The target is molybdenum cofactor biosynthesis protein B from Phycisphaerae.

Target sequence: MSYQQHQAQAAVIVAGIAIVTLSDTRTEADDTSGQSIRKSVEHAGHIVARYQLIRDEPAELRVVLEALLADASVDVILTNGGTGISRRDQTIDVIERVIDKPLPGYGELFRMLSWEQIGSGAMLSRACGGVARGKLLFAMPGSTKAVELAMSRLILPELKHLLKELRK

Starting binder sequence: SRRELRELRRATRAFARELRRRARRRGNDRRLRAFARFLDALVDAGDIVRDDLIADGVSERDADRIVAEALRSRLERWREQVRQ

Predicted complex (target, then binder):
Amino acid sequence: MSYQQHQAQAAVIVAGIAIVTLSDTRTEADDTSGQSIRKSVEHAGHIVARYQLIRDEPAELRVVLEALLADASVDVILTNGGTGISRRDQTIDVIERVIDKPLPGYGELFRMLSWEQIGSGAMLSRACGGVARGKLLFAMPGSTKAVELAMSRLILPELKHLLKELRK
Amino acid sequence: SRRELRELRRATRAFARELRRRARRRGNDRRLRAFARFLDALVDAGDIVRDDLIADGVSERDADRIVAEALRSRLERWREQVRQ
């Protein structure tokens, strides 16, 4: 199959995206990171099927993730926030429990790229992702810089290819 | 409590039914129908999470409380959004 044919086939893939913001303090109006994710998803030709602003609570996240995993309109789940190392920061633990095929390279590349911006502070960047019940799930830190990095450099460039691979 | 969880499940499904009624009045509004489906999925998800907590050794009382709090938080937020 030619490169042009491969690109044309990938270009018709439209994903249903769920955006989940974890924050005890943000509202929908001031969720700049969630808005940035929405804009980049729509610019890339995908559909935001769900947006959820939830408290940074493990059970609330787990209930929302289970509902999104069961939703036929959702192909990709993107979470932001809750990725620190405090006792309350259990987002990564919840996400890792629902992932059935991890993509450790996502987190590794995120931290490598984050190093270029913030140096050793990249140690705290607990981004992770993988496959969960035939869907893609990516977690990223909640800052606008972190979501822009994850979306523009990692997730969106590969998203259509990853979805094509899942659907084989 | 178990009674509180049952009441929240019922209220969440009732809200989903109300959203479907509003969607029909608004020409089968896709956004409202999608919210209604998600609310039903959220109730089912609560059952899954409750069972997993119990399997992990959480008491039935605590599992009920944890799931009820999660459902209450989501239901209250959506009711406020729709009223606005």
């Amino acid at each position: 199959m030619s490169y042009q044919q491969h690109q044309a086939q990938a270009a018709v893939i439209v994903a249903g995206i769920a955006i989940v913001t974890l924050s005890d303090t943000r509202t929908e109006a001031d969720d700049t990171s969630g808005q940035s994710i929405r804009k980049s998803v729509e610019h890339a030709g995908h559909i935001v099927a769900r947006y959820q602003l939830i408290r940074d609570e493990p059970a609330e996240l787990r209930v929302v993730l289970e509902a999104l995993l069961a939703d036929a309109s959702v192909d990709v789940i993107l979470t932001n926030g809750g990725t620190g190392i405090s006792r309350r920061d259990q987002t990564i633990d919840v996400i890792e429990r629902v992932i059935d095929k991890p993509l450790p390279g996502y987190g590794e590349l995120f931290r490598m790229l984050s190093w270029e911006q913030i140096g050793s502070g990249a140690m705290l960047s607990r981004a992770c992702g993988g496959v969960a019940r035939g869907k893609l799930l990516f977690a990223m830190p909640g800052s606008t810089k972190a979501v822009e990095l994850a979306m523009s450099r990692l997730i969106l460039p590969e998203l259509k290819h990853l979805l094509k691979e899942l659907r084989k | 409590s178990r009674r509180e969880l049952r009441e929240l499940r019922r209220a969440t499904r009732a809200f989903a039914r109300e959203l479907r009624r509003r969607a029909r009045r608004r020409g089968n509004d896709r956004r409202l129908r999608a919210f209604a489906r998600f609310l039903d999925a959220l109730v089912d998800a609560g059952d899954i999470v409750r069972d997993d907590l119990i399997a992990d050794g959480v008491s039935e009382r605590d599992a009920d409380r944890i799931v009820a709090e999660a459902l209450r938080s989501r239901l209250e937020r959506w009711r406020e959004q729709v009223r606005q």

All structures and binding outcomes described here were computed, not measured.

The first variant, A34W/A45W, was far less likely to bind than the starting design, by the model. Both positions lie in the binder's second helix, where A34 only grazed target R50 and A45 nestled against V63, E66 and A67 on a target helix. The variant could not be placed reliably on the target. Helices that meet this closely leave little room for a tryptophan, so crowding at 45 is a plausible cause, though A34W may have contributed. The starting design remained the current lead.

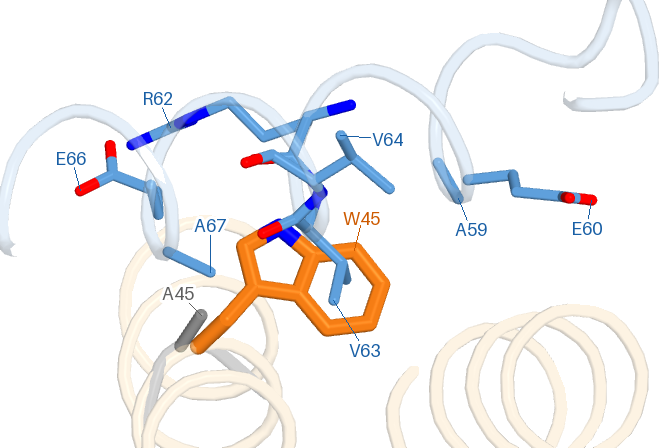
A45W overlaid on the earlier pose near target V63, E66 and A67, with the old side chain in gray, the new one in orange and target residues in blue. Only one of the repeated predictions is pictured each time, with dashes for its possible hydrogen bonds; the discussion ignores those that don't recur across predictions.

L71Y, in the binder's third helix, was predicted to be deleterious. The leucine had made only glancing contact with target V63, and with tyrosine the model found no dependable binding arrangement. So slight a contact hardly explains the result, but a larger, more polar ring may have disturbed the fit between the binder's own helices.

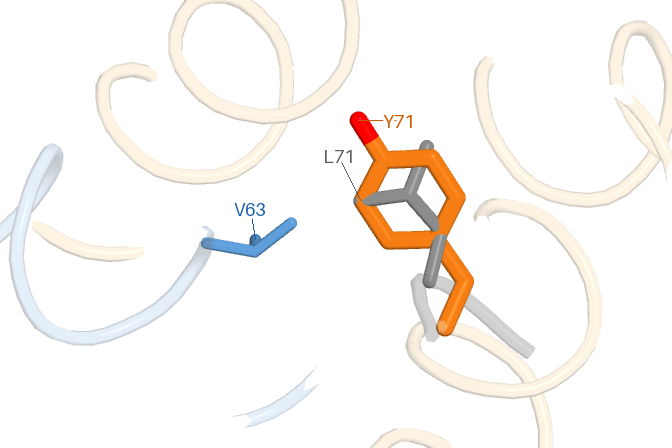
L71Y beside target V63.

F38I/I48L brought a large predicted loss. In the second helix, F38 had rested against target Q52, A67 and L68, and I48 against target E66. No trustworthy complex emerged after the change. Isoleucine is hydrophobic but lacks the reach and flat face of phenylalanine, which makes position 38 the likelier suspect, although neither substitution was tested alone.

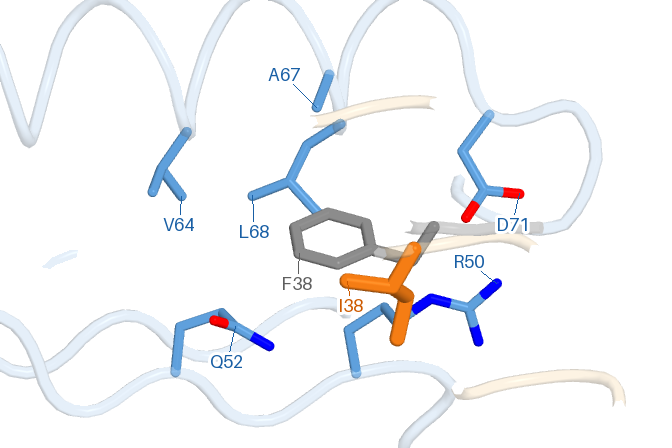
F38I superimposed on the earlier pose, with target Q52, A67 and L68 nearby.

A41I/A70R was predicted to destabilize the complex severely. Binder A41, in the second helix, had touched target A67, while binder A70, in the third, lay against target E60. An arginine might in principle pair with that glutamate, but the model could not settle on a pose. Both substitutions added bulk where an alanine already reached the target, so either could have pushed the surfaces apart.

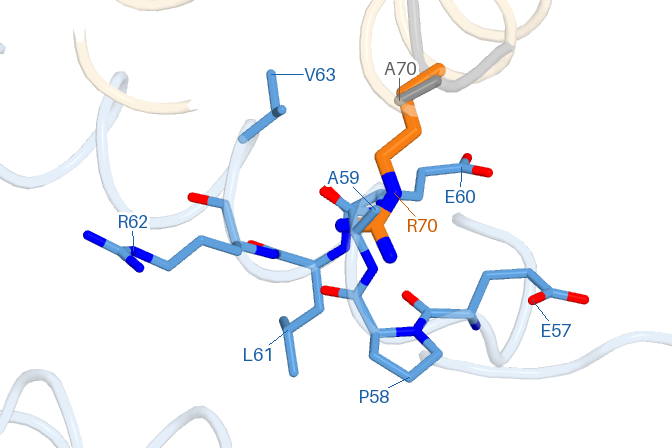
A70R overlaid on the earlier pose, near target A59, E60 and V63.

With L71A/Q81L, both in the third helix, the binder was predicted to bind more weakly. Position 71 lost its faint contact with target V63, and leucine could not replace the hydrogen bond from Q81 to E28 in a target loop. Binder L42 gained contact with target A67, but binder S73 lost its hydrogen bond to target E60, and binder R74 lost those to target Q52 and the L53 backbone. The pattern suggests that the third helix had shifted.

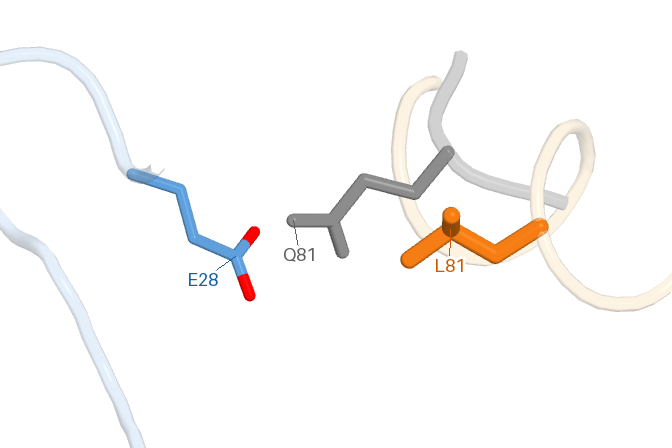
Q81L and target E28.

A70E on its own was far less likely to bind, by the model. It replaced the small side chain facing target E60 with a longer, acidic one, and the binder's placement became uncertain. Charge repulsion may have played a part, but arginine here had also appeared in a large loss, so limited space is the explanation that fits both variants.

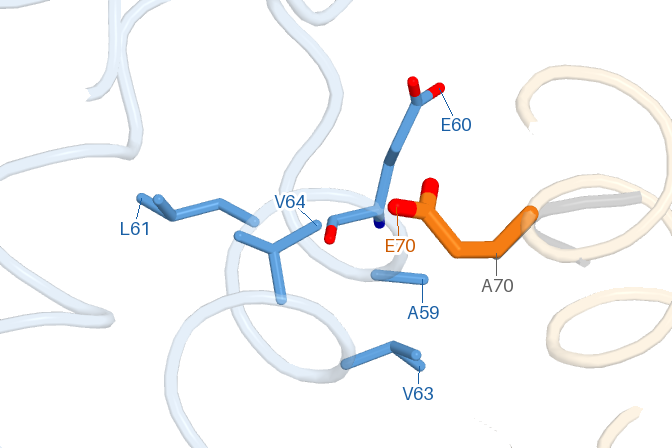
A70E laid onto the earlier pose, facing target A59, E60 and V63.

F38S/W78K was predicted to be strongly deleterious. It removed the binder ring that covered target Q52, A67 and L68, along with the third-helix tryptophan that also leaned on Q52. The model offered no convincing complex. Serine and lysine are poor substitutes for broad aromatic surfaces, though the share of each in the loss is unknown.

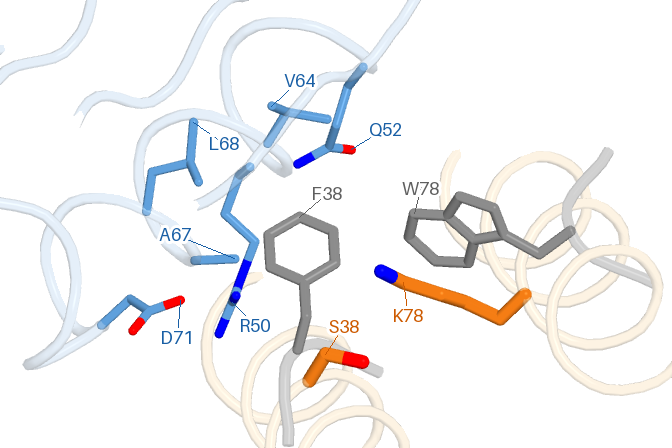
F38S and W78K near target R50, Q52, A67 and L68.

F38W/W78Q produced a large predicted gain and became the current lead. W38 kept the phenylalanine's contacts with target Q52, A67 and L68, extended to R50 and V64, and added a hydrogen bond to Q52. Q78 made no lasting contact, and binder L42 eased away from target V63.

Tryptophan offers both a wide nonpolar face and a ring NH, which suits a site where a hydrophobic helix surface meets polar strand residues. The contacts point to W38 as the source of the gain, but removing the bulky W78 from beside the same glutamine may also have helped.

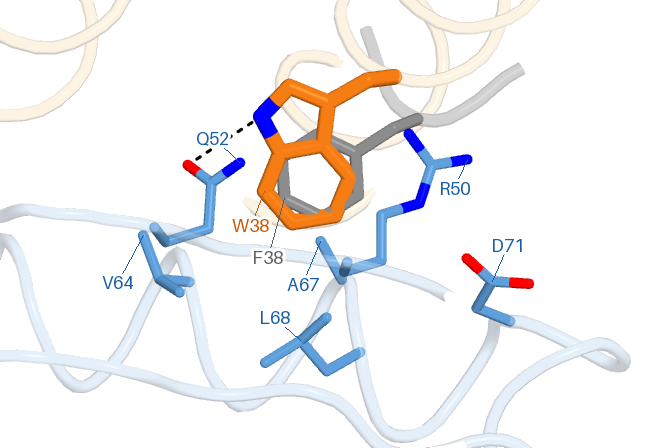
F38W among target R50, Q52, V64, A67 and L68.

W38A/Q81L was predicted to bind far more weakly than this new lead. Alanine could not span the target patch from R50 to L68, and leucine could not hydrogen bond to target E28 as Q81 had. No reliable pose remained. Q81L had earlier appeared in a milder loss, which hints that removing the tryptophan did much of the damage.

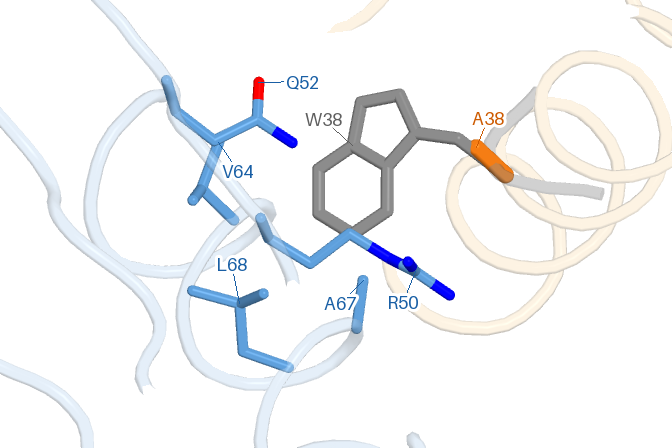
W38A opposite target R50, Q52, V64, A67 and L68.

Another large predicted loss came with W38T/L42Y. T38 only brushed target R50, and the hydrogen bond from the binder's A34 backbone to R50 disappeared. One helical turn along, Y42 hydrogen bonded to target Q52 and pressed against V63, V64 and A67, which the leucine had touched only lightly. A ring at 42 thus recovered some of the tryptophan's partners, but apparently could not stand in for one at 38.

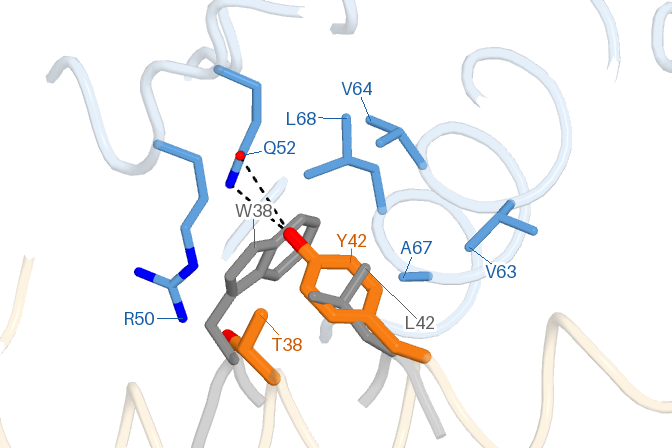
W38T and L42Y with target R50, Q52, V63, V64 and A67.

The model rated A45N/Q81R much less likely to bind. Binder A45 had fitted against target V63, E66 and A67, and binder Q81 had hydrogen bonded to target E28. Although arginine could complement E28, the variant had no well-defined position on the target. As with tryptophan earlier, asparagine may have been too large for position 45, but both were tested with a second substitution.

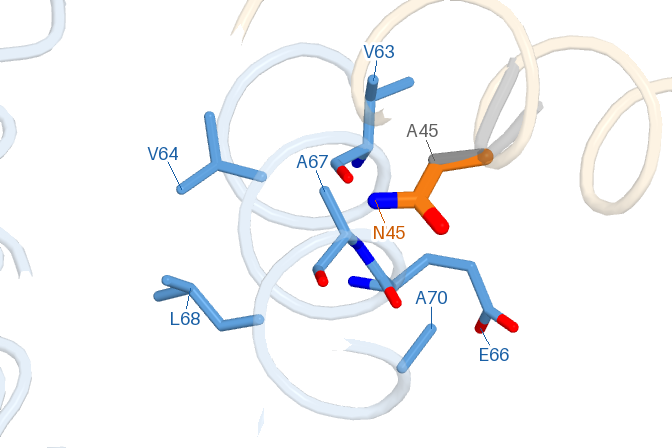
A45N superimposed on the earlier pose, near target V63, E66 and A67.

W38H/R77V was predicted to destabilize the complex greatly. Histidine still touched target R50 and Q52, but lost the hydrogen bond to Q52 and the contacts with V64, A67 and L68. In the third helix, V77 scarcely reached target L53, where the arginine had rested, and the binder's A34 backbone let go of target R50. New interactions, including a salt bridge from binder R37 to target D71 and a hydrogen bond from binder Q78 to target R50, did not compensate. A small, polar ring seemed unable to cover the hydrophobic side of the site.

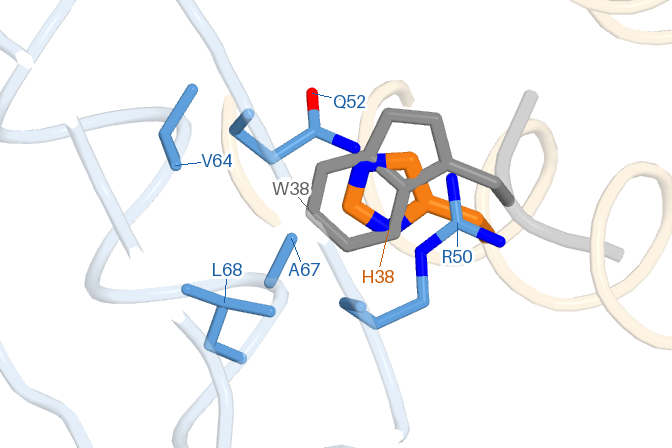
W38H near target R50, Q52, V64, A67 and L68.

For I48F/R77E, the prediction was weaker binding. F48 lay against target E66 just as isoleucine had, so the larger side chain found no new partner. E77 lost the arginine's contact with target L53. Binder D52 gained a salt bridge to target R97, but the current lead stayed ahead.

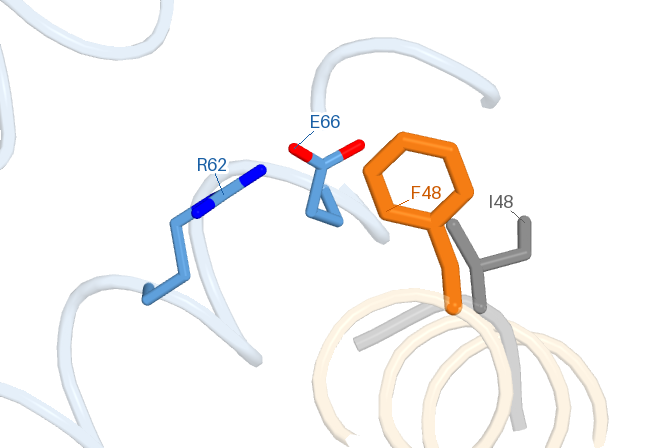
I48F beside target R62 and E66.

R74K, a seemingly conservative substitution in the third helix, was predicted to be highly deleterious. Lysine preserved the hydrogen bond to target Q52 and the contacts with I54, E60 and V64. It lost the salt bridge to E60 and the hydrogen bond to the L53 backbone, which binder R77 took over. One reading is that lysine left a charge against partly hydrophobic surface without the polar partners that had made arginine's charge tolerable.

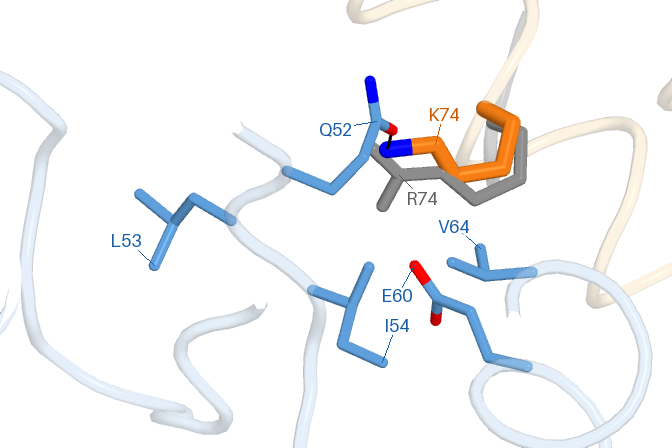
R74K among target Q52, L53, I54, E60 and V64.

R33D/R74L was predicted to bind more tightly and became the current lead. Position 33, in the second helix, had no persistent target contact before or after. L74 gave up all of the arginine's hydrogen bonds and its salt bridge, but kept contact with target I54, E60 and V64 and added V63. Binder S73 settled against target E60 and binder Q78 hydrogen bonded to target Q52, while the binder's A34 backbone lost target R50 and its W38 lost target V64.

The polar bonds at 74 were therefore dispensable in the model. Leucine plausibly suited the target's isoleucine and valines because it brought no charge that needed satisfying, although a contribution from R33D cannot be excluded.

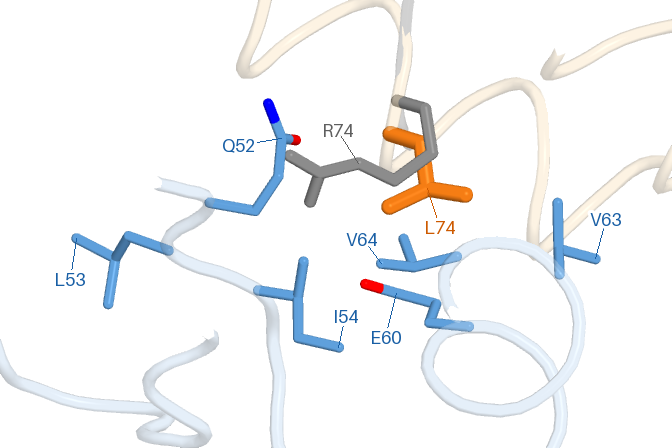
R74L with target I54, E60, V63 and V64.

D56G was predicted to be neutral and was not carried forward. It removed a salt bridge between the binder's second helix and target R97, and glycine made no contact in its place. Such pairs often contribute little when water competes for both charges.

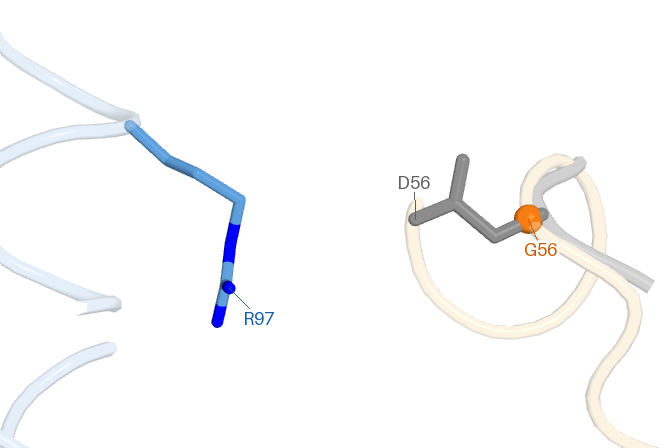
D56G and target R97.

L8E gave a predicted gain and became the current lead. Position 8 lies in the binder's first helix, and neither side chain engaged the target. Binder W38 did regain its contact with target V64, but the contacts do not show how a distant substitution would cause that. Any effect was presumably indirect, perhaps through the binder's fold or overall charge.

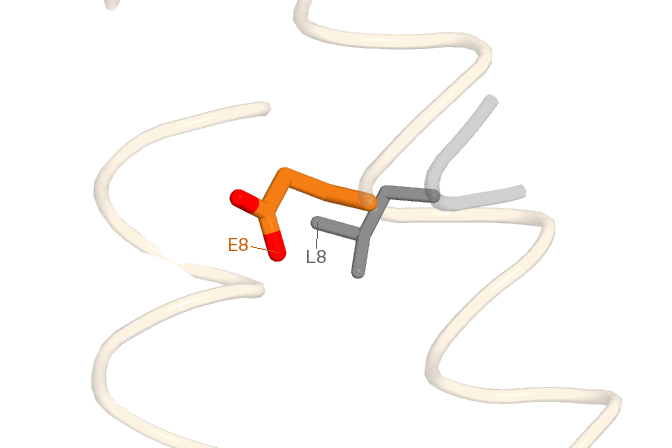
L8E, with no target residue close enough to be drawn.

S73N/R77S, in the third helix, left predicted binding about the same and was not kept. Serine 73 had hydrogen bonded to target R55 and E60, whereas asparagine kept the bond to E60 and simply rested against R55. At 77, serine traded the arginine's contact with target L53 for a hydrogen bond to that residue's backbone. These exchanges may have roughly cancelled.

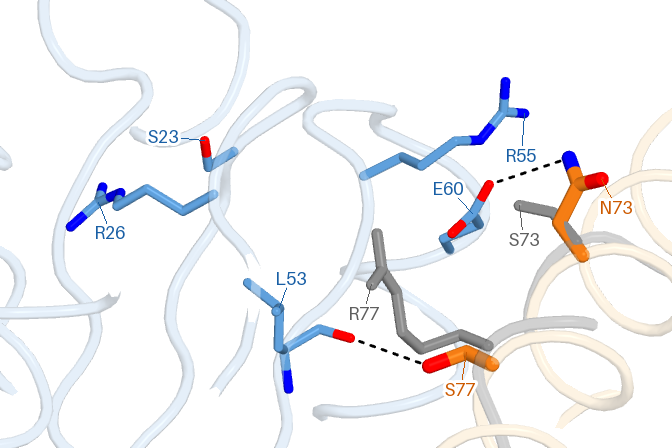
S73N and R77S near target L53, R55 and E60.

The best design overall carried L8E/R33D/F38W/R74L/W78Q. It was far more likely to bind than the starting design, by the model, and its interface was predicted with confidence.

Final binder sequence: SRRELREERRATRAFARELRRRARRRGNDRRLDAFARWLDALVDAGDIVRDDLIADGVSERDADRIVAEALRSLLERQREQVRQ

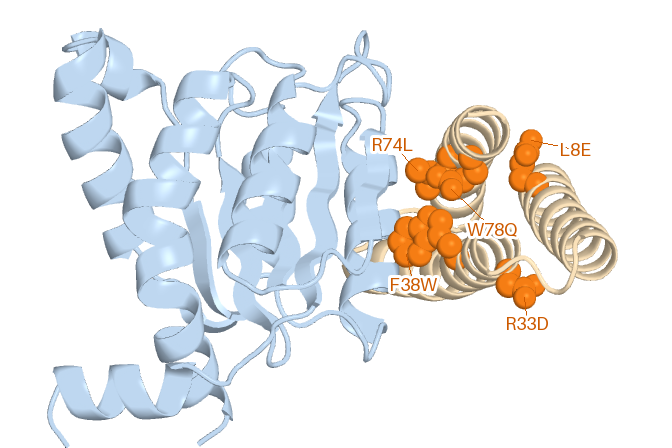
The whole final complex, with the target in pale blue, the binder in pale orange and side chains that differ from the start as orange spheres.

For this target, the predictions favor a binder whose second and third helices cover the V63, V64, A67 and L68 face of a target helix and the neighboring strand from R50 to I54. They favor tryptophan at binder position 38, spanning both surfaces and hydrogen bonding to target Q52, and leucine at 74, against target I54, V63 and V64. Alanine appears best suited to the close approaches at binder 45 and 70, and probably 41. Around this core, binder L42, I48 and V49 supply nonpolar contact and R77 rests on target L53, while D52 pairs with target R62, S73 with target R55 and E60, and Q78 with target Q52.

The predictions argue against smaller side chains at binder 38, added bulk at the alanines, lysine at 74 and replacing L71, with the caveat that many of these were tested in pairs. They give little weight to the salt bridge from binder D56, and favor a close fit at the core over simply adding polar bonds.